The target is a DUF302 domain-containing protein from Marichromatium, with this sequence: MSRITRALCALALLCAPLSSPLAAGGAIVHQAETSLEAALDGLQAAILERGLYINNVLDLGEMFARTGADLGFTEPVYGEARSVEFCSAVLSREMMREDPTRIVNCPFVVSLYTLPDDPATVHAAYRAIPAELQAASPVMREVAELLDALARAALEW

The starting design is a helical minibinder of 84 residues: MDELTRFALKFMSLETYEEFKEVIAKFRKERAEEKELMAAIRALKALGGAEAEKLIKEFEAELEEVQKRMAKLRKQFRAILKRI

The predicted pose of the binder on its target:
Amino acid sequence: MSRITRALCALALLCAPLSSPLAAGGAIVHQAETSLEAALDGLQAAILERGLYINNVLDLGEMFARTGADLGFTEPVYGEARSVEFCSAVLSREMMREDPTRIVNCPFVVSLYTLPDDPATVHAAYRAIPAELQAASPVMREVAELLDALARAALEW
Amino acid sequence: MDELTRFALKFMSLETYEEFKEVIAKFRKERAEEKELMAAIRALKALGGAEAEKLIKEFEAELEEVQKRMAKLRKQFRAILKRI
Repeated sequence: MSRITRALCALALLCAPLSSPLAAGGAIVHQAETSLEAALDGLQAAILERGLYINNVLDLGEMFARTGADLGFTEPVYGEARSVEFCSAVLSREMMREDPTRIVNCPFVVSLYTLPDDPATVHAAYRAIPAELQAASPVMREVAELLDALARAALEW
Repeated sequence: MDELTRFALKFMSLETYEEFKEVIAKFRKERAEEKELMAAIRALKALGGAEAEKLIKEFEAELEEVQKRMAKLRKQFRAILKRI
């Protein structure tokens, strides 16, 4: 008898929160109840499974904590915050071949953070690719789809 | 072998790549088990009662063992990350 079957002696309907991405000032944001550690592991795994190169993992929460007192900042912005920088040998080249100014999108970044008052909710965010650009460039649509897939995969880990 | 897999092998040996795929598969299996146990415990806590408390303790023991195995897998995964 499975653990789920044994628990079903009572009605146990708990829906995981279903969250729609929020577009806020040029960012796409997904969220879920998880830990930052799990989401970071999931994001790195998803990047590597696609054959992509992880350039750097930044600890923004530690950086802000280290510098906040010296600069007179007393209220934390995040509980935890990590950014993962990564590249695609194929997709990044095609993106910049179409338009060299797209170098500003390289490396790709997905950021994970919690807010101080809700440490159980992890946000996975990336820079939005404008809808007009996605419509005009299949390459840039693919970039947006990759970033979104990675953000979702991190939260589903 | 597809192009993305061939490219990934430029960053890690074939042996490391095989270890990576195995570790990820095992971790996903344990994570699914963890989620199932956590959902069952949440439901039993909402129900309450002596029988529910008994099952909660049993499931919490199982959850601890799953989390120990996940910690080992996470350590293996991070060791792979250091090699690439």

The site centres on a target helix where acidic Glu37, Asp41 and Glu49 lie alongside nonpolar Ala45 and Leu48. It extends to Tyr53 on a nearby strand and to Trp157 at the target's C-terminus. All structures and outcomes here are computed predictions, untested by experiment.

Each variant mutates the template, meaning the best binder so far, and is compared with it.

## Variant 1: position 27

Q: Phe27, in the binder's second helix, rests against target Trp157. What comes of mutating phenylalanine 27 to methionine?

A: The modelled interface improves greatly, and this variant becomes the template. Met27 keeps the Trp157 contact and also reaches target Asp41. Among other shifts, binder Arg31 and Lys35 gain hydrogen bonds to the target. A flexible chain probably fits here better than a rigid ring, letting its neighbours settle.

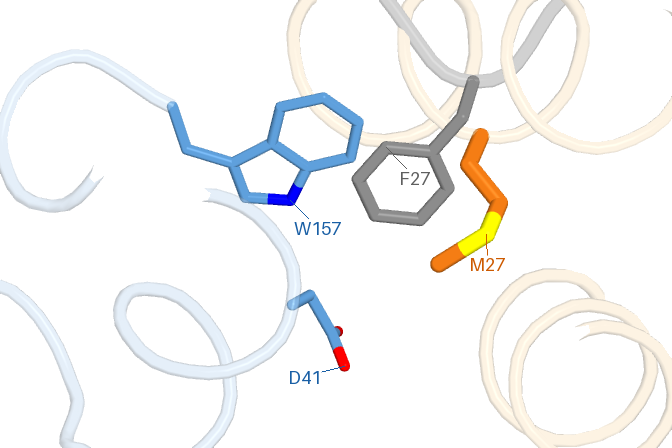
Phenylalanine 27 to methionine beside target Asp41 and Trp157, with the old side chain gray, the new one orange and target residues blue. Only one of the repeated predictions is pictured each time, with dashes for its possible hydrogen bonds; only those that persist from model to model count as bonds in the text.

## Variant 2: position 27

Q: Met27 spans target Asp41 and Trp157. How does mutating methionine 27 to histidine fare?

A: It underperforms in silico, so methionine stays. His27 touches only Trp157, and binder Arg31 loses its hydrogen bond to target Thr34. Like phenylalanine, histidine misses Asp41, suggesting that these rings have the wrong shape for the spot.

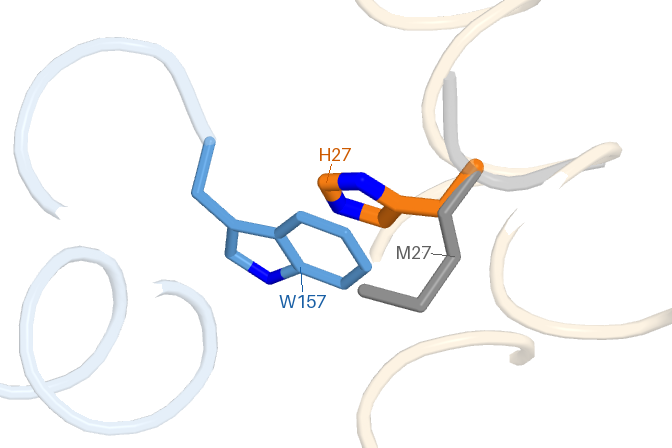
Methionine 27 to histidine near target Trp157, with the old binder overlaid on the new pose.

## Variant 3: position 20

Q: Phe20, also in the binder's second helix, contacts target Leu48 and Glu49. What about phenylalanine 20 to leucine?

A: This variant outperforms the template in silico and replaces it. Leu20 contacts just Leu48, while binder Ile24 picks up Glu49. The smaller side chain may preserve nonpolar packing while helping the helix seat.

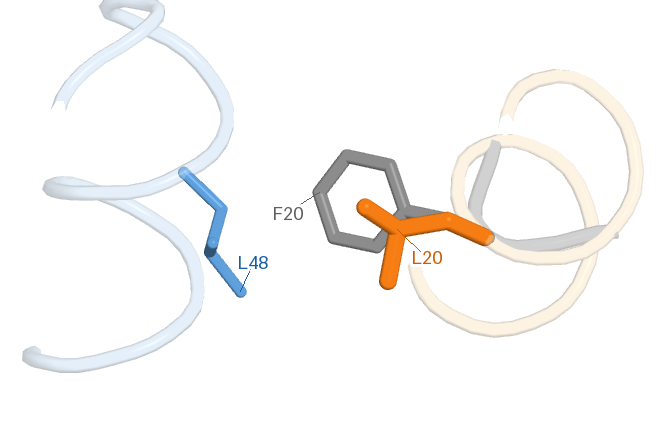
Phenylalanine 20 to leucine near target Leu48, with the old binder overlaid on the new pose.

## Variant 4: position 35

Q: Further along that helix, Lys35 lies against target Trp157 and hydrogen-bonds to the backbone of Glu156 and Trp157. What follows from mutating lysine 35 to alanine?

A: The modelled interface deteriorates, and lysine is kept. Ala35 makes no lasting contact, probably because a methyl group is too short to reach the target's C-terminus.

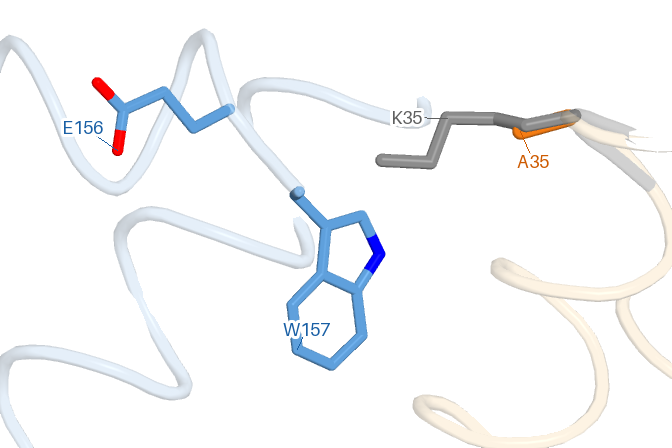
Lysine 35 to alanine, shown with target Glu156 and Trp157.

## Variant 5: position 11

Q: Phe11, in the binder's first helix, leans on target Tyr53. What is the effect of phenylalanine 11 to tyrosine?

A: Performance in silico is about level, so the template stands. Tyr11 makes the same contact, and its hydroxyl appears to add little.

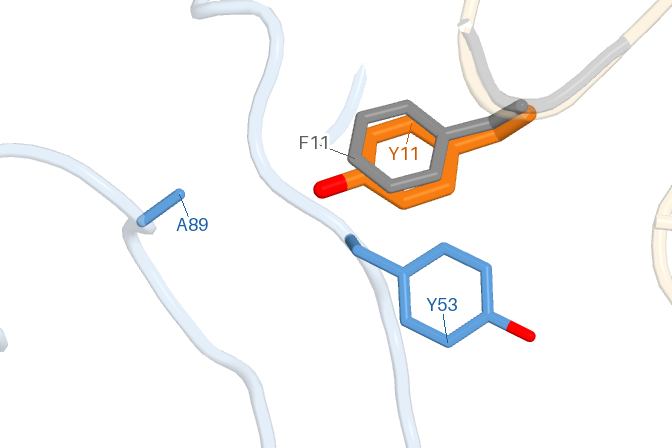
Phenylalanine 11 to tyrosine, shown with target Tyr53 and Ala89.

## Variant 6: position 4

Q: Early in the binder's first helix, Leu4 grazes target Glu49, Arg50 and Gly51. How does leucine 4 to alanine compare?

A: The modelled interface improves, and alanine joins the template. Ala4 sits against Arg50. Its small, helix-friendly side chain may fit more easily where the target helix ends.

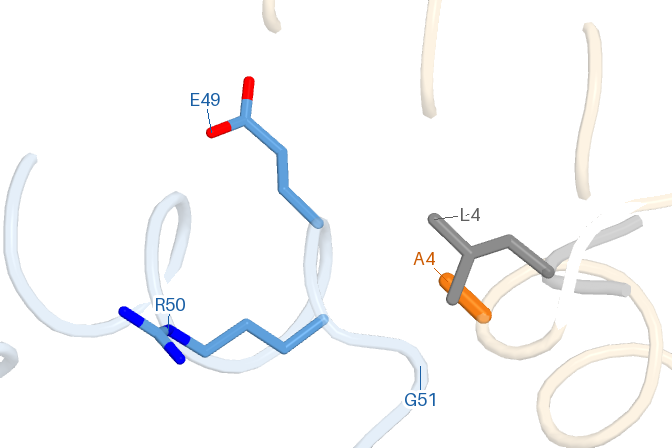
Leucine 4 to alanine, shown with target Glu49, Arg50 and Gly51.

## Variant 7: position 11

Q: Binder Phe11 now touches target Leu52 as well as Tyr53. What does phenylalanine 11 to histidine do?

A: It roughly matches the template in silico and is not adopted. His11 keeps Tyr53, gives up Leu52 and hydrogen-bonds to the backbone of target Gly51. The polar bond may offset the lost packing.

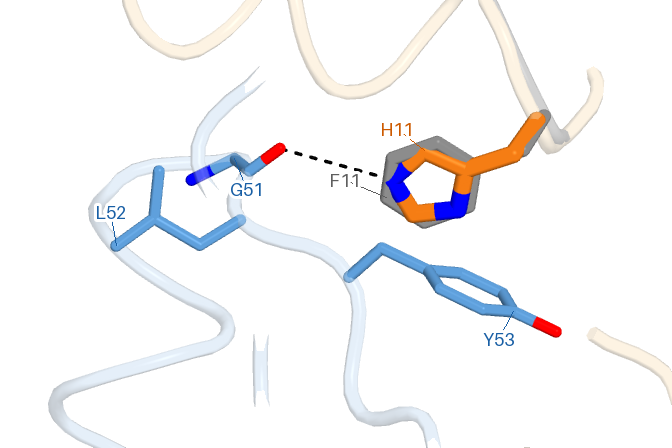
Phenylalanine 11 to histidine near target Gly51, Leu52 and Tyr53, with the old binder overlaid on the new pose.

## Variant 8: position 24

Q: Ile24, in the binder's second helix, sits against target Ala45 and Glu49. What happens on mutating isoleucine 24 to glycine?

A: The modelled interface deteriorates sharply, so isoleucine remains. Gly24 loses both contacts and only brushes target Trp157. Removing the side chain likely leaves a gap, and glycine's flexibility may also loosen the helix.

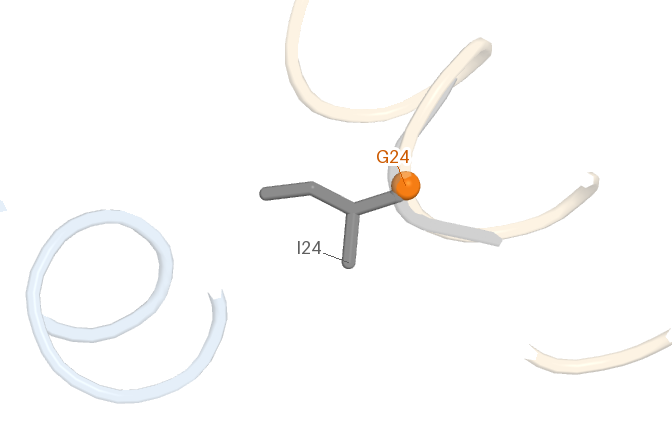
Isoleucine 24 to glycine, with the old binder overlaid on the new pose and no target residue near enough to draw.

## Variant 9: position 74

Q: From the binder's third helix, Arg74 forms salt bridges with target Glu37 and Asp41. What about arginine 74 to glutamine?

A: The modelled interface holds about steady, and the template is unchanged. Gln74 trades the salt bridges for a hydrogen bond to Asp41, which suggests that a neutral donor suffices here.

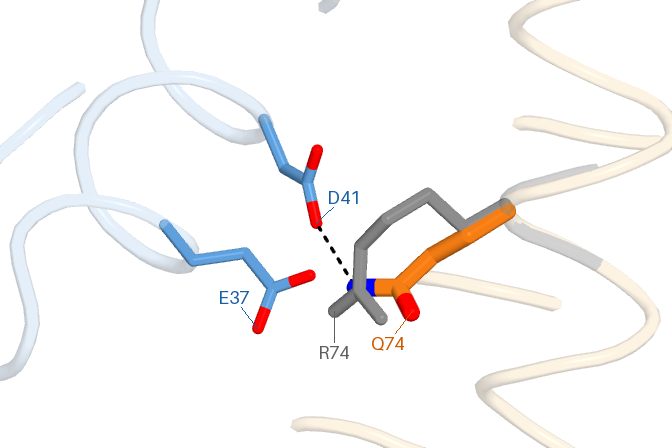
Arginine 74 to glutamine near target Glu37 and Asp41, with the old binder overlaid on the new pose.

## Variant 10: position 31

Q: Arg31, in the binder's second helix, lies against target Trp157 and hydrogen-bonds to its backbone and to target Thr34. How does arginine 31 to tyrosine fare?

A: It underperforms by a wide margin in silico and is dropped. Tyr31 touches target Ala38, Asp41 and Trp157 and hydrogen-bonds to Asp41. However, arginine's hydrogen bonds vanish, as does the one from binder Lys35 to Trp157. The ring apparently cannot replace a long, positive donor beside the target's acidic chain end.

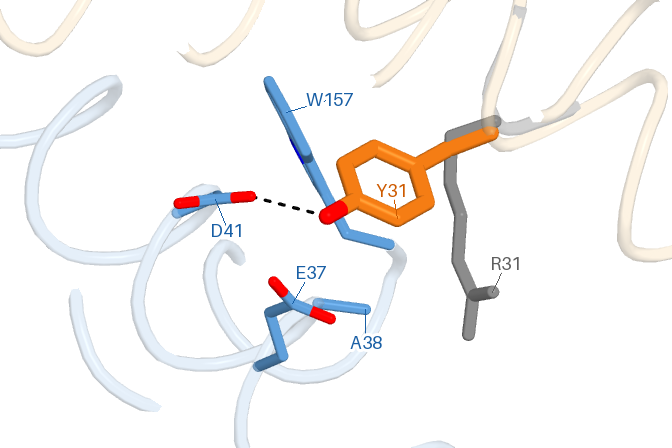
Arginine 31 to tyrosine near target Glu37, Ala38, Asp41 and Trp157, with the old binder overlaid on the new pose.

## Variant 11: position 28

Q: A turn earlier, binder Arg28 forms a salt bridge with target Glu49 and touches Trp157. What comes of arginine 28 to lysine?

A: The two perform about equally in silico, and arginine stays. Lys28 retains both interactions, so either long, positive side chain seems to serve.

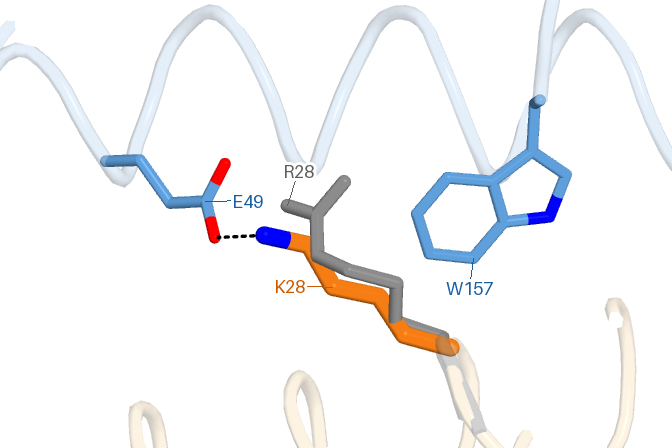
Arginine 28 to lysine, shown with target Glu49 and Trp157.

## Variant 12: position 4

Q: Binder Ala4 rests on target Arg50. What is the effect of alanine 4 to phenylalanine?

A: The variant underperforms in silico, leaving alanine in place. Phe4 contacts target Leu48 and Glu49 instead of Arg50. With both leucine and phenylalanine behind alanine, bulk seems unwelcome here.

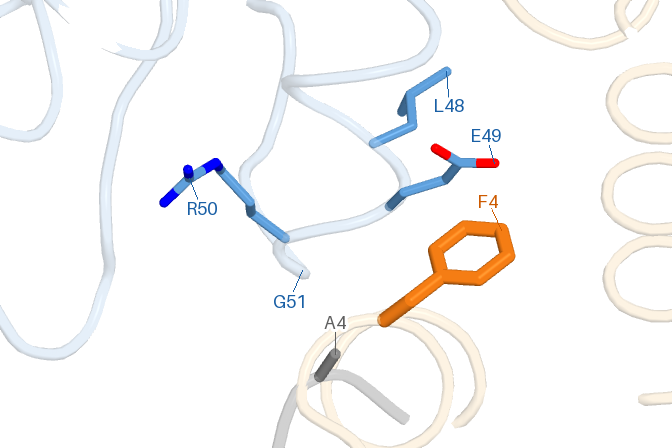
Alanine 4 to phenylalanine, shown with target Leu48, Glu49, Arg50 and Gly51.

## Variant 13: position 77

Q: Phe77, in the binder's third helix, lies across target Gln44 and Leu48. How does phenylalanine 77 to histidine compare?

A: The modelled interface is about as good as before, and the template stands. His77 keeps both contacts, while binder Tyr17 gains hydrogen bonds to the target backbone at Leu48 and Glu49. A smaller, more polar ring appears adequate.

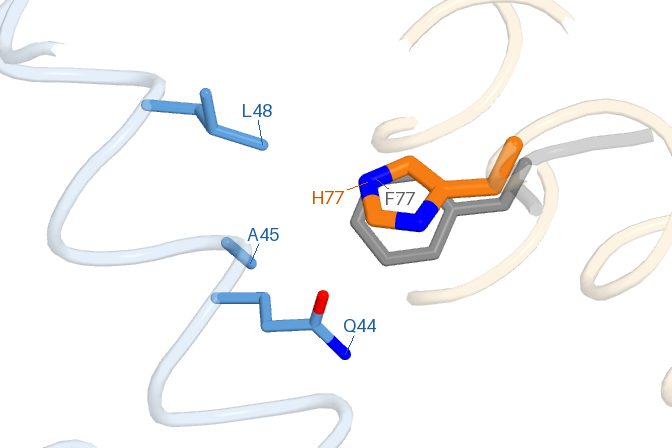
Phenylalanine 77 to histidine, shown with target Gln44, Ala45 and Leu48.

## Variant 14: position 24

Q: Binder Ile24 contacts target Ala45 and Glu49. What follows from isoleucine 24 to arginine?

A: The modelled interface deteriorates, so isoleucine is retained. Arg24 touches target Ala45 and Leu48 but forms no salt bridge with Glu49. It preserves some packing, unlike glycine, yet its charge probably suits this nonpolar patch poorly.

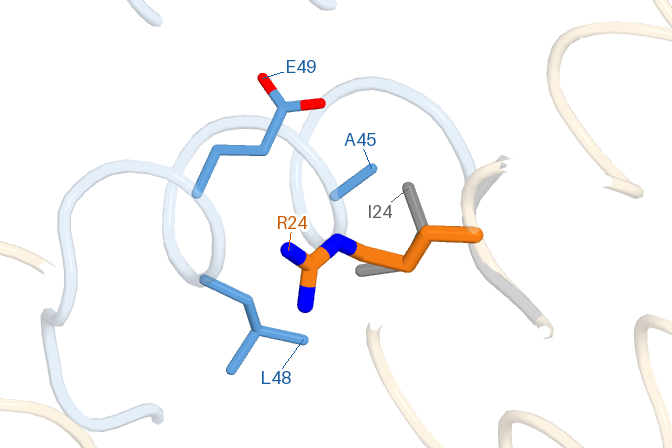
Isoleucine 24 to arginine near target Ala45, Leu48 and Glu49, with the old binder overlaid on the new pose.

## Variant 15: position 35

Q: Binder Lys35 touches target Trp157 and hydrogen-bonds to the backbone there and at Glu156. What does lysine 35 to valine do?

A: It runs about even with the template in silico, and lysine stays. Val35 loses the hydrogen bonds and only skims Trp157, so those bonds seem dispensable. The contacts do not clearly explain why valine is tolerated when alanine is not.

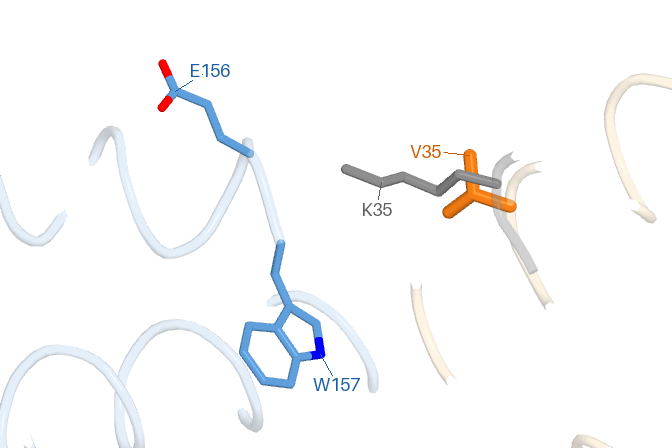
Lysine 35 to valine, shown with target Glu156 and Trp157.

## What the predictions favor

The best design is variant 6, which combines phenylalanine 27 to methionine, phenylalanine 20 to leucine and leucine 4 to alanine. It far outperforms the starting design in silico, and its interface is predicted with confidence.

Its sequence is: MDEATRFALKFMSLETYEELKEVIAKMRKERAEEKELMAAIRALKALGGAEAEKLIKEFEAELEEVQKRMAKLRKQFRAILKRI

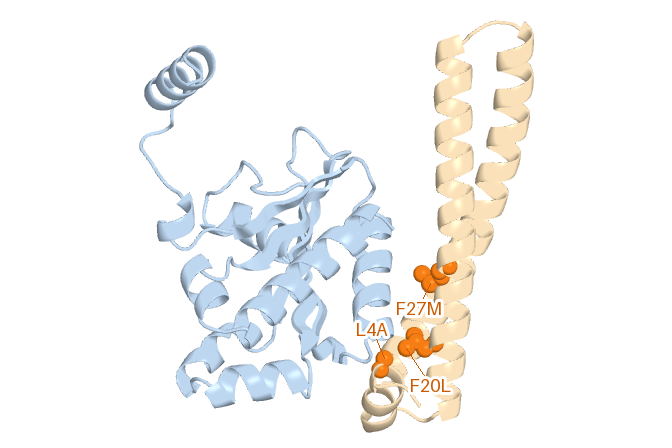
The final complex, with the target pale blue, the binder pale orange and side chains that differ from the start as orange spheres.

The binder's second helix carries much of the modelled interface. The predictions favor nonpolar, non-aromatic side chains along it: Leu20 against target Leu48, Ile24 against target Ala45 and Glu49, and flexible Met27 across target Asp41 and Trp157. Beside these, they favor Arg31 bonding to target Thr34 and Trp157, with either arginine or lysine at binder position 28 facing target Glu49.

On the binder's other helices, position 4 does best with a small side chain. Position 11 accepts all three rings tried, position 77 takes phenylalanine or histidine, and position 74 takes arginine or glutamine as a partner for target Asp41. The binder residues the predictions advise against are bulky ones at 4, phenylalanine at 20, glycine or arginine at 24, phenylalanine or histidine at 27, tyrosine at 31 and alanine at 35.